Side-chain changes in a nanobody against a Rhodococcus TfoX domain

The target, a TfoX N-terminal domain-containing protein from an unclassified Rhodococcus: MAYDELLADRVRDILTDQESLREHKMFGGLAFLVRDKMVVCVGTGSRALLVRVDGVREPEYLQREGAHHAVMGRDRSMGEGWITVDADALANDTALEFWVAAALAYNASRAG

The starting nanobody: EVQLVESGGGLVQPGGSLRLSCAASGRTDDIFISAWFRQAPGQEREFVAGIILIIEATLYADSVRGRFTNSRDNSKNTLYLQMNSLRAEDTAVYYCAATTDSDRLTIDDVDTYDYWGQGTLVTVSS

Here is the predicted structure of the unmutated complex.
């Protein structure tokens, strides 16, 4: 296994100013947590980024290029607000910054 | 080295509710995924609900989504399965399961789990 280290570096650069940033390896990927809650996870292959966002806004987010409702196992839903983004959709930095910002906004609303 | 003990099973009428508990002891900080499975007579164990603890992702079998809620208390040593709108087909022995292996990718496969409880019987009957 190796998660996409170049994508992980790009995510790390965006998150550099976050307090309590922590990285945790899992599923062959690298999860980024802010205040002990996941914001994004960099994976392997074509499902490049797992993003935790506000479930109320999920229908809006799913209209974006490369966004899919997140599943695991035999197509088991991860619940509302879990989105995967295809690697091809993250080629430019503006797209990646959008998803990380969406995750950070939800993370901030969960401050506890 | 992880021990799991289920409780909360019993007899309930269709449409009723029941809450199952799974108390974990031992090396509980090492648990990566916890799940509930169930087994009716003559059937294989089937996945009901699971949680990936570090990211708090909760997954459900289609047959229970919207009716069952998997949750965890703040101590992180007890998992709950709140079962609402119970139906006859929910009758089964319910098992709590856990793995400490963070490389597992198949949350709904019985072979993912190294530790199992003894089971608690839920009967949904008029």
């Amino acid at each position: 296994m190796a998660y996409d280290e170049l994508l992980a570096d790009r995510v790390r650069d965006i998150l550099t100013d976050q307090e309590s940033l922590r990285e945790h390896k899992m599923f062959g990927g690298l999860a980024f947590l802010v205040r002990d809650k996941m914001v994004v996870c960099v994976g392997t292959g074509s499902r490049a980024l797992l993003v935790r966002v506000d479930g109320v806004r999920e229908p809006e987010y799913l209209q974006r290029e490369g966004a899919h409702h997140a599943v695991m196992g035999r197509d088991r839903s991860m619940g509302e607000g879990w989105i995967t983004v295809d690697a091809d959709a993250l080629a430019n930095d503006t797209a990646l910054e959008f998803w990380v910002a969406a995750a950070l906004a939800y993370n901030a609303s969960r401050a506890g | 080295e992880v021990q799991l003990v289920e409780s909360g099973g019993g007899l309930v009428q269709p449409g009723g509710s029941l809450r199952l508990s799974c108390a974990a002891s031992g090396r509980t900080d090492d648990i990566f995924i916890s799940a509930w499975f169930r087994q009716a007579p003559g059937q294989e164990r089937e996945f009901v609900a699971g949680i990936i603890l570090i990211i708090e992702a909760t997954l459900y079998a289609d047959s229970v989504r919207g009716r069952f809620t998997n949750s965890r208390d703040n101590s992180k040593n007890t998992l709950y399965l709140q079962m609402n709108s119970l139906r006859a087909e929910d009758t089964a022995v319910y098992y709590c399961a856990a793995t400490t292996d963070s490389d597992r990718l198949t949350i709904d496969d019985v072979d993912t789990y190294d530790y199992w409880g003894q089971g608690t019987l839920v009967t949904v009957s008029s």

The site includes two target loops, one carrying F27 and the other running from M72 through R74 and R76 to M78. Target strands contribute H24, M26, L33, K37, M38 and W82, and a helix adds R110. Numbering is sequential along each chain and follows no antibody scheme.

Every structure and binding outcome here is a computed prediction, and none comes from an experiment. Each round alters the template, meaning the best design so far, and is compared with it. Changes carry forward only when they yield a new template.

1. Binder I52, in CDR2, rests against target F27 and M72. What does I52->V do?

Prediction: Binding is expected to stay about the same, so the template stands. V52 keeps target F27 but loses M72, while binder I54 gains contact with target L33. The extra methyl group of isoleucine seems dispensable in this setting.

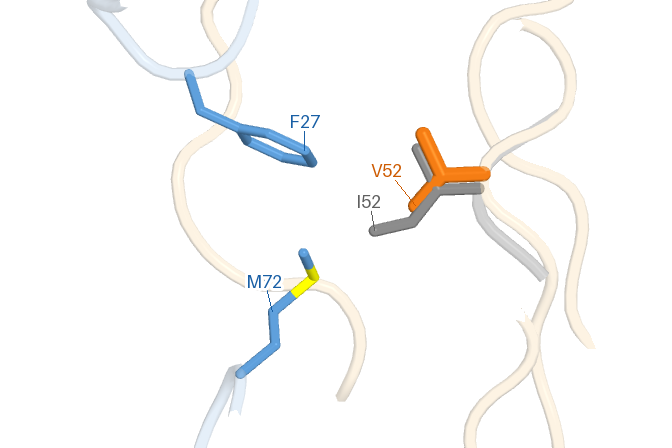
I52->V beside target F27 and M72, with the old side chain gray, the new one orange and target residues blue. Each close-up shows one of several predicted models, with close polar atoms joined by dashes; the text counts only contacts that most of the models share.

2. Binder L59, also in CDR2, touches target M72, R76, S77 and M78, while I52 meets target F27 and M72. How does I52->V + L59->I fare?

Prediction: The variant is predicted to bind more tightly and becomes the template. V52 holds both partners, and I59 keeps all but target S77. Since V52 alone makes little difference, the gain probably comes from the shape of I59, by itself or together with V52.

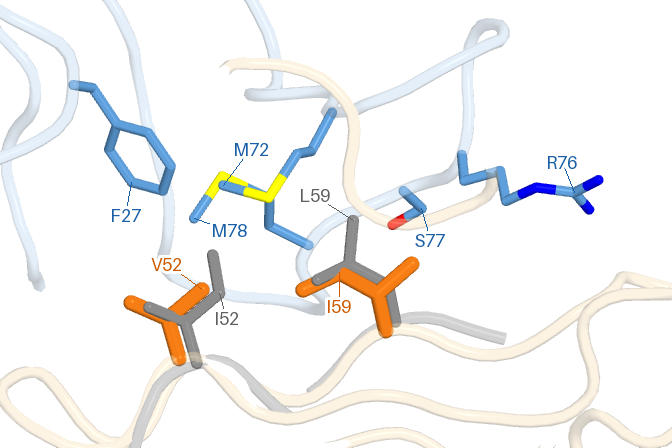
I52->V + L59->I with target F27, M72, R76, S77 and M78.

3. Binder S102, in CDR3, shares a backbone-to-backbone hydrogen bond with target F27. What follows from S102->E?

Prediction: The calculation shows no clear preference, and serine stays. E102 keeps the backbone bond and also lies against target H24, hydrogen bonding to it. That addition may only repay the cost of drawing a flexible, charged side chain out of water.

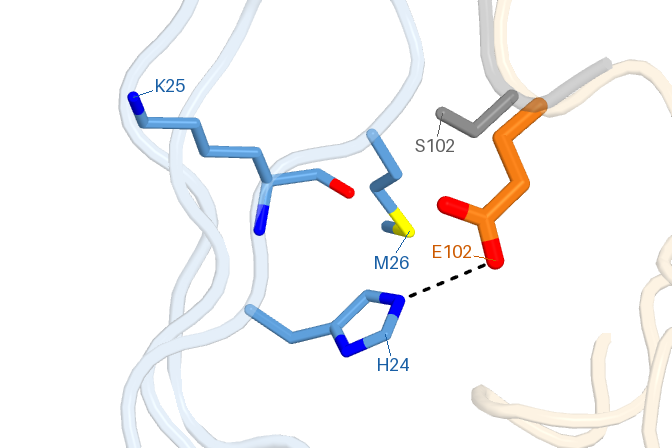
S102->E with target H24, K25 and M26.

4. Binder D108, in CDR3, forms salt bridges with target R74 and R76, makes backbone-mediated hydrogen bonds with R74, and lies against G73 and R76. What happens with D108->S?

Prediction: This design is predicted to bind more weakly and is set aside. S108 only grazes target R76, and binder R65 loses a hydrogen bond to the backbone of target S77. A short, neutral side chain apparently cannot hold this arginine-rich loop.

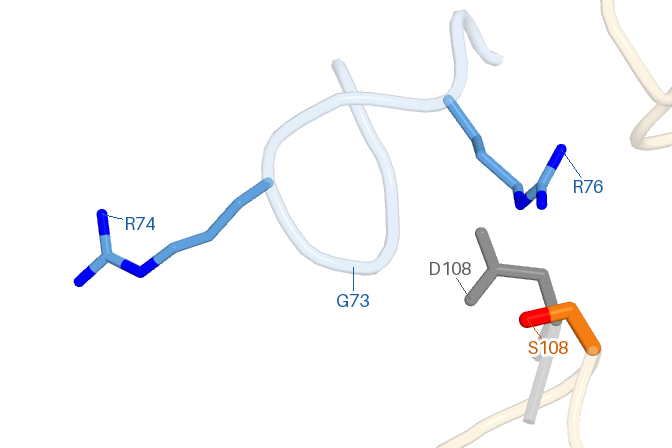
D108->S with target G73, R74 and R76.

5. Binder L105, in CDR3, leans on target F27. What is the effect of L105->E?

Prediction: The calculation favors it, and E105 enters the template. Glutamate touches the same ring and gains no partner, so the contacts do not explain the result. Possibly its methylene groups cover the ring while its charged tip suits a partly exposed position.

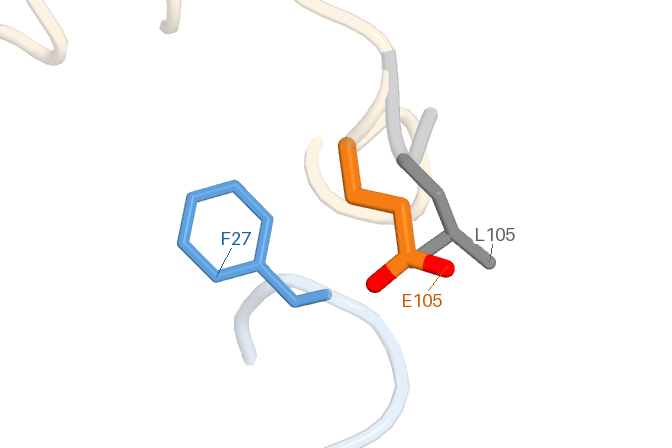
L105->E with target F27.

6. Binder I59 sits against target M72, R76 and M78. How does I59->T compare?

Prediction: The variant is predicted to bind far worse, so isoleucine remains. T59 keeps target R76 and hydrogen bonds to the backbone of S77, but loses both methionines. Binder D108 also parts from target G73. The new polar bond seems a poor trade for hydrophobic packing.

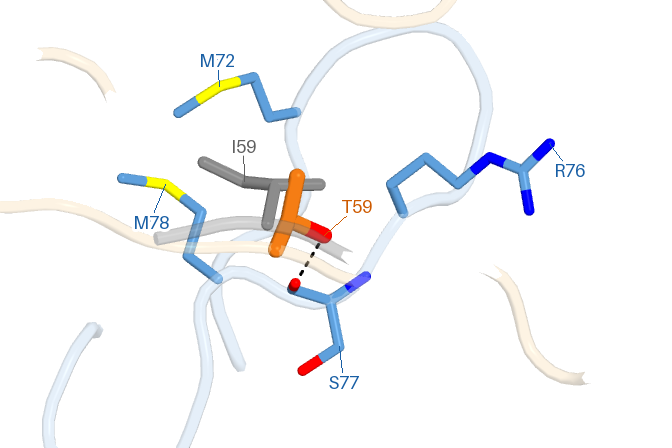
I59->T with target M72, R76, S77 and M78.

7. Binder D108 now touches target G73, R74 and R76, with a hydrogen bond to the R74 backbone and a salt bridge to R76. What does D108->E bring?

Prediction: Weaker binding is predicted, and aspartate stays. E108 retains both polar links but packs only against target R74. Binder D62 gains a salt bridge to target R76, while binder framework residue F47 loses contact with that arginine. Charge alone appears insufficient, as the extra methylene may spoil a close fit.

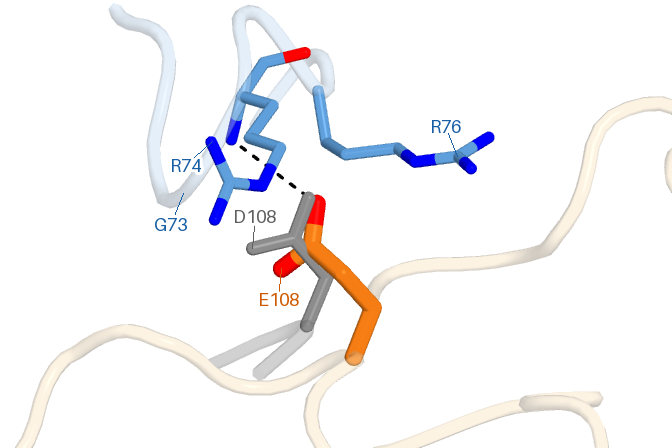
D108->E with target G73, R74 and R76.

8. Binder I54, in CDR2, contacts target H24 and L33. What comes of I54->L?

Prediction: Leucine is predicted to bind better and is carried forward. It meets the same two target residues, so no new partner accounts for the gain. Moving the branch point outward may let it settle more comfortably on the strands.

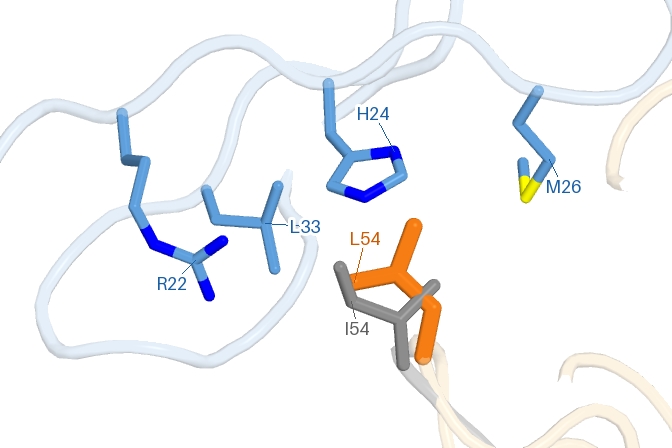
I54->L with target R22, H24, M26 and L33.

9. Binder E56, in CDR2, makes salt bridges with target K37 and R110. How does E56->Q turn out?

Prediction: Computed binding is essentially unchanged, and the template keeps E56. Q56 loses both bridges and merely brushes target W82 and R110. These charge pairs may contribute little because water competes for them.

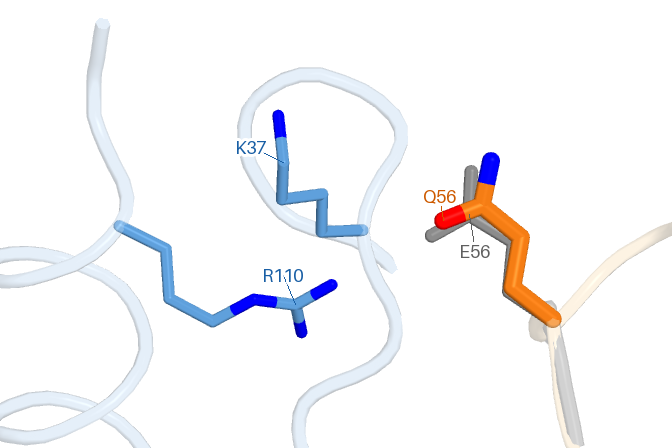
E56->Q with target K37 and R110.

10. Binder E105 lies against target F27. What does E105->L do in the present template?

Prediction: It is disfavored by the calculation, and glutamate remains. L105 still touches target F27, and binder I33 gains contact with that ring too. As in round 5, the preference seems to concern polarity or charge more than packing.

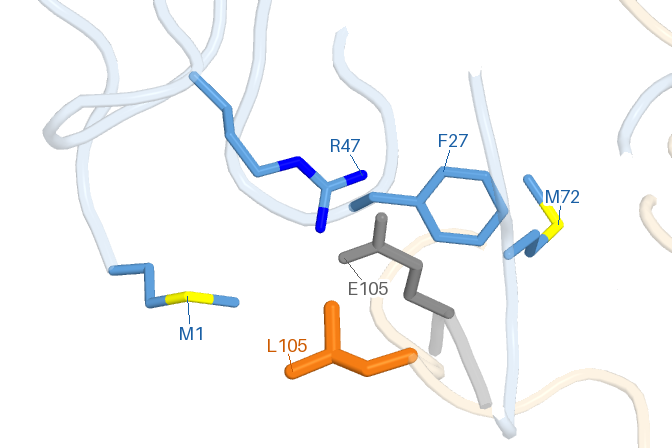
E105->L with target M1, F27, R47 and M72.

11. Binder D108 nestles against target G73, R74 and R76, bonding to the R74 backbone and pairing with the charge of R76. What results from D108->R?

Prediction: The design is predicted to bind far more weakly and is dropped. It cannot be placed reliably on the target, so its contacts are unknown. A long, positive side chain would plausibly crowd the loop and repel its arginines.

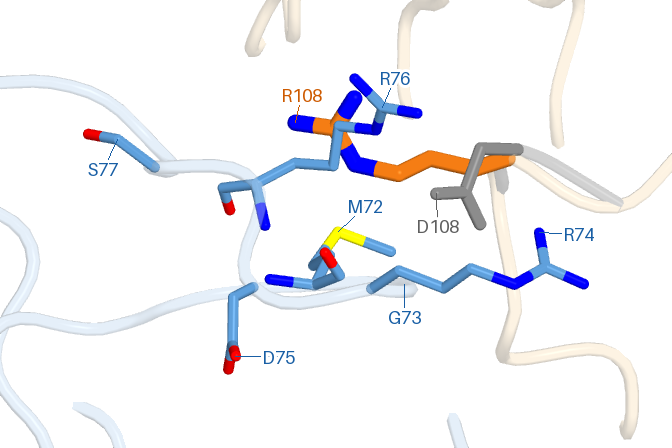
D108->R, laid onto the template's pose, with target M72, G73, R74, D75, R76 and S77.

12. Binder D114, in CDR3, has no consistent contact with the target. What is the outcome of D114->N?

Prediction: Tighter binding is predicted, making this the new template. N114 likewise has no lasting partner, although binder I33 now touches target F27. Removing the charge might shift how the binder's loops sit, but the contacts leave the cause open.

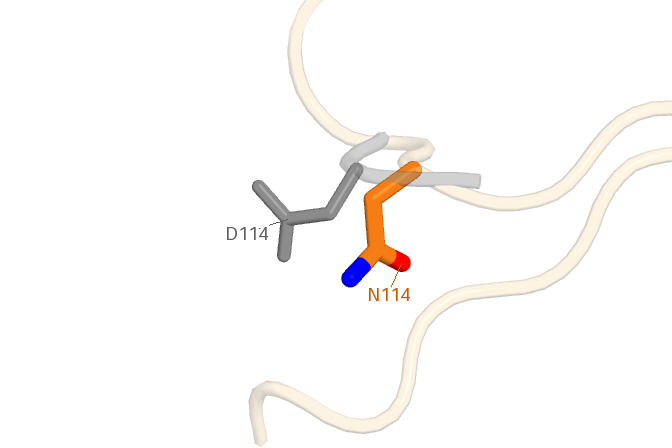
D114->N, with no target residue close enough to draw.

13. Binder I59 touches target M72, R76 and M78, and binder E105 touches target F27. Where does I59->L + E105->L lead?

Prediction: The pair is strongly disfavored by the calculation and is not kept. L59 adds target S77, and L105 stays on F27. Elsewhere, binder L54 loses target M26, and binder D108 no longer packs against target R76. Earlier rounds suggest that both changes cost something, though their shares cannot be separated here.

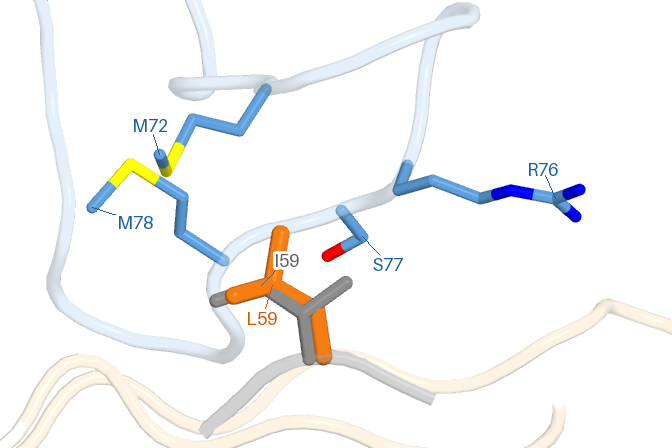
I59->L with target M72, R76, S77 and M78.

14. Binder A57, in CDR2, rests on target W82. How does A57->I perform?

Prediction: It is predicted to bind worse, leaving alanine in place. I57 reaches target M78 as well as W82, and binder I55 gains target F27. However, binder I33 loses target F27, binder L54 loses target L33, and binder E56 loses its bridge to target K37. The added bulk probably displaces neighboring parts of the interface.

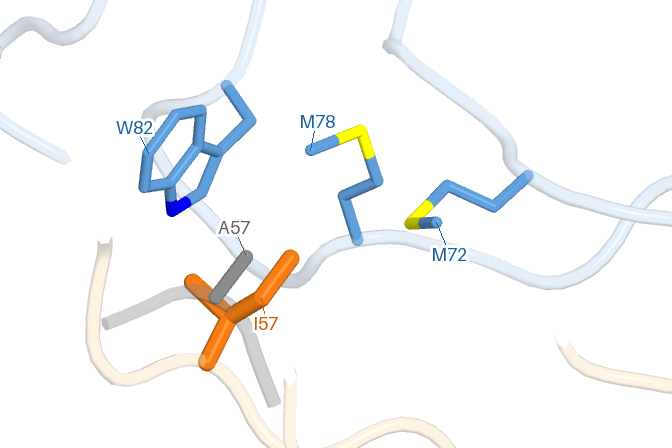
A57->I with target M72, M78 and W82.

15. Binder T100, in CDR3, makes no sustained contact with the target. What does T100->V do?

Prediction: Modelled binding holds level, and the template is unaltered. V100 finds no regular partner either, so exchanging a hydroxyl for a methyl seems to matter little here.

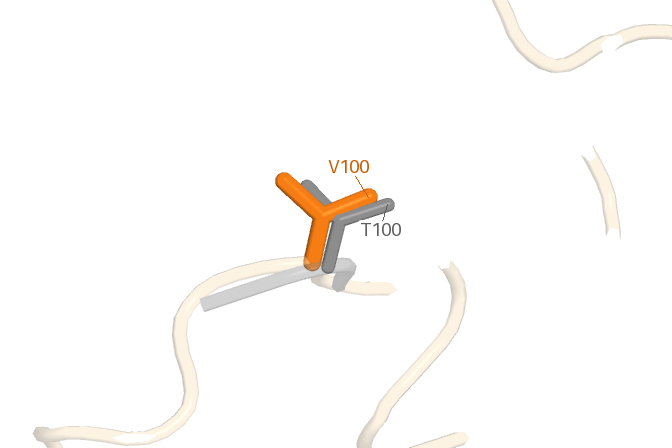
T100->V, with no target residue near enough to show.

16. Binder S102 hydrogen bonds to target F27, main chain to main chain. What happens with S102->D?

Prediction: The two designs are predicted to bind about equally, so serine is retained. D102 preserves the bond, and binder D108 gains a backbone hydrogen bond to target R74. Together with round 3, this suggests a position that works mainly through its backbone.

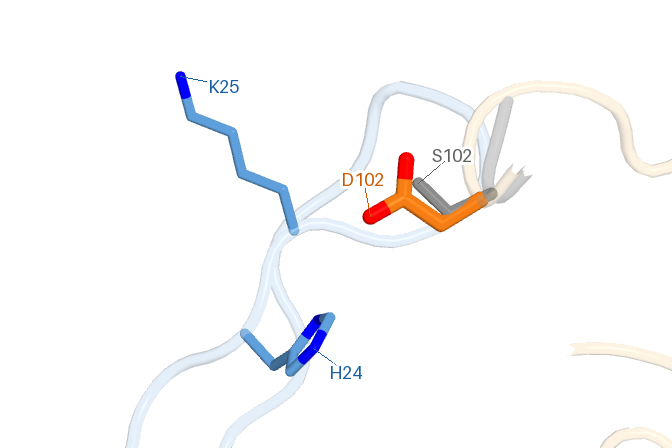
S102->D with target H24 and K25.

17. Binder V52 contacts target F27 and M72, while binder R104, in CDR3, only skims F27. What is the effect of V52->I + R104->F?

Prediction: Much weaker binding is predicted, and neither change is adopted. F104 settles on target F27, but I52 keeps only target M72. Binder E105 also loses F27, and binder D108 loses target G73. The new ring may displace other partners of F27, although neither change is tested alone on this template.

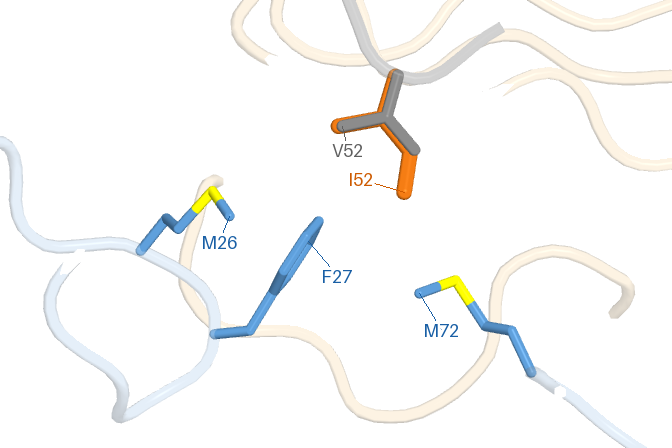
V52->I with target M26, F27 and M72.

18. Binder A57 lies on target W82, and binder S102 bonds to the backbone of target F27. How does A57->G + S102->A fare?

Prediction: The calculation disfavors the pair, and the template stands. G57 hardly reaches target W82, whereas A102 keeps the backbone bond. Losing the methyl at position 57 is the likelier cause, though the paired changes leave that uncertain.

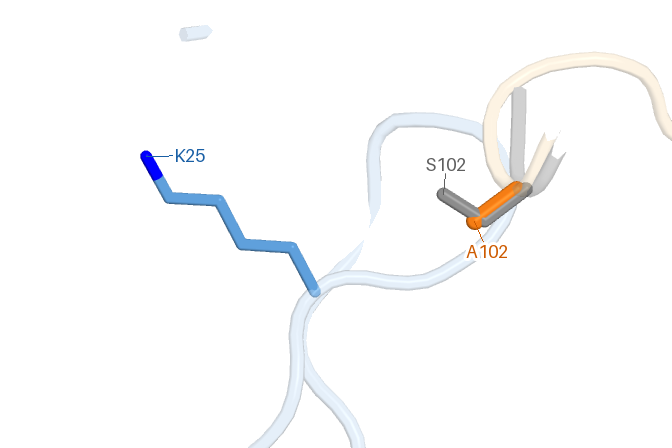
S102->A with target K25.

The best design overall is the template from round 12, carrying I52->V + I54->L + L59->I + L105->E + D114->N. It is predicted to bind far better than the starting nanobody, and its interface is modelled with confidence.

Its sequence: EVQLVESGGGLVQPGGSLRLSCAASGRTDDIFISAWFRQAPGQEREFVAGIVLLIEATIYADSVRGRFTNSRDNSKNTLYLQMNSLRAEDTAVYYCAATTDSDRETIDDVDTYNYWGQGTLVTVSS

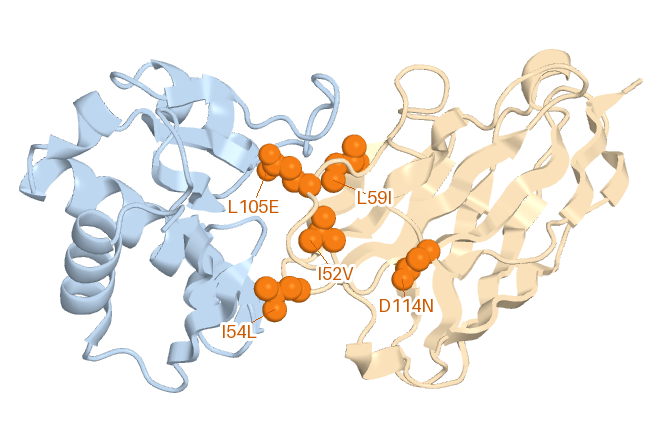
The final complex, with the target pale blue, the binder pale orange and side chains that differ from the start as orange spheres.

The predictions favor a binder that covers the target's aromatic and methionine side chains with closely fitted hydrophobic ones. Binder F32, I33 and V52 gather around target F27, binder I55 meets target M26, M38 and W82, and binder I107 meets target M72. Of these, only position 52 is varied. Isoleucine is preferred at binder position 59, against target M72 and M78, as are leucine at 54 and a small alanine at 57, against target W82.

Among polar positions, the clearest preference is for aspartate at binder 108, whose charge and length appear to suit the target loop bearing R74 and R76. Glutamate is favored over leucine at binder 105, and asparagine over aspartate at 114, for less evident reasons. Binder 102 keeps its backbone bond with every side chain tried, and 56 and 100 each tolerate a similarly shaped substitute.

The calculations argue against serine, glutamate and especially arginine at binder 108, threonine at 59, and added bulk at 57. Glycine at 57 and phenylalanine at 104 also call for caution, although each appears only alongside another change.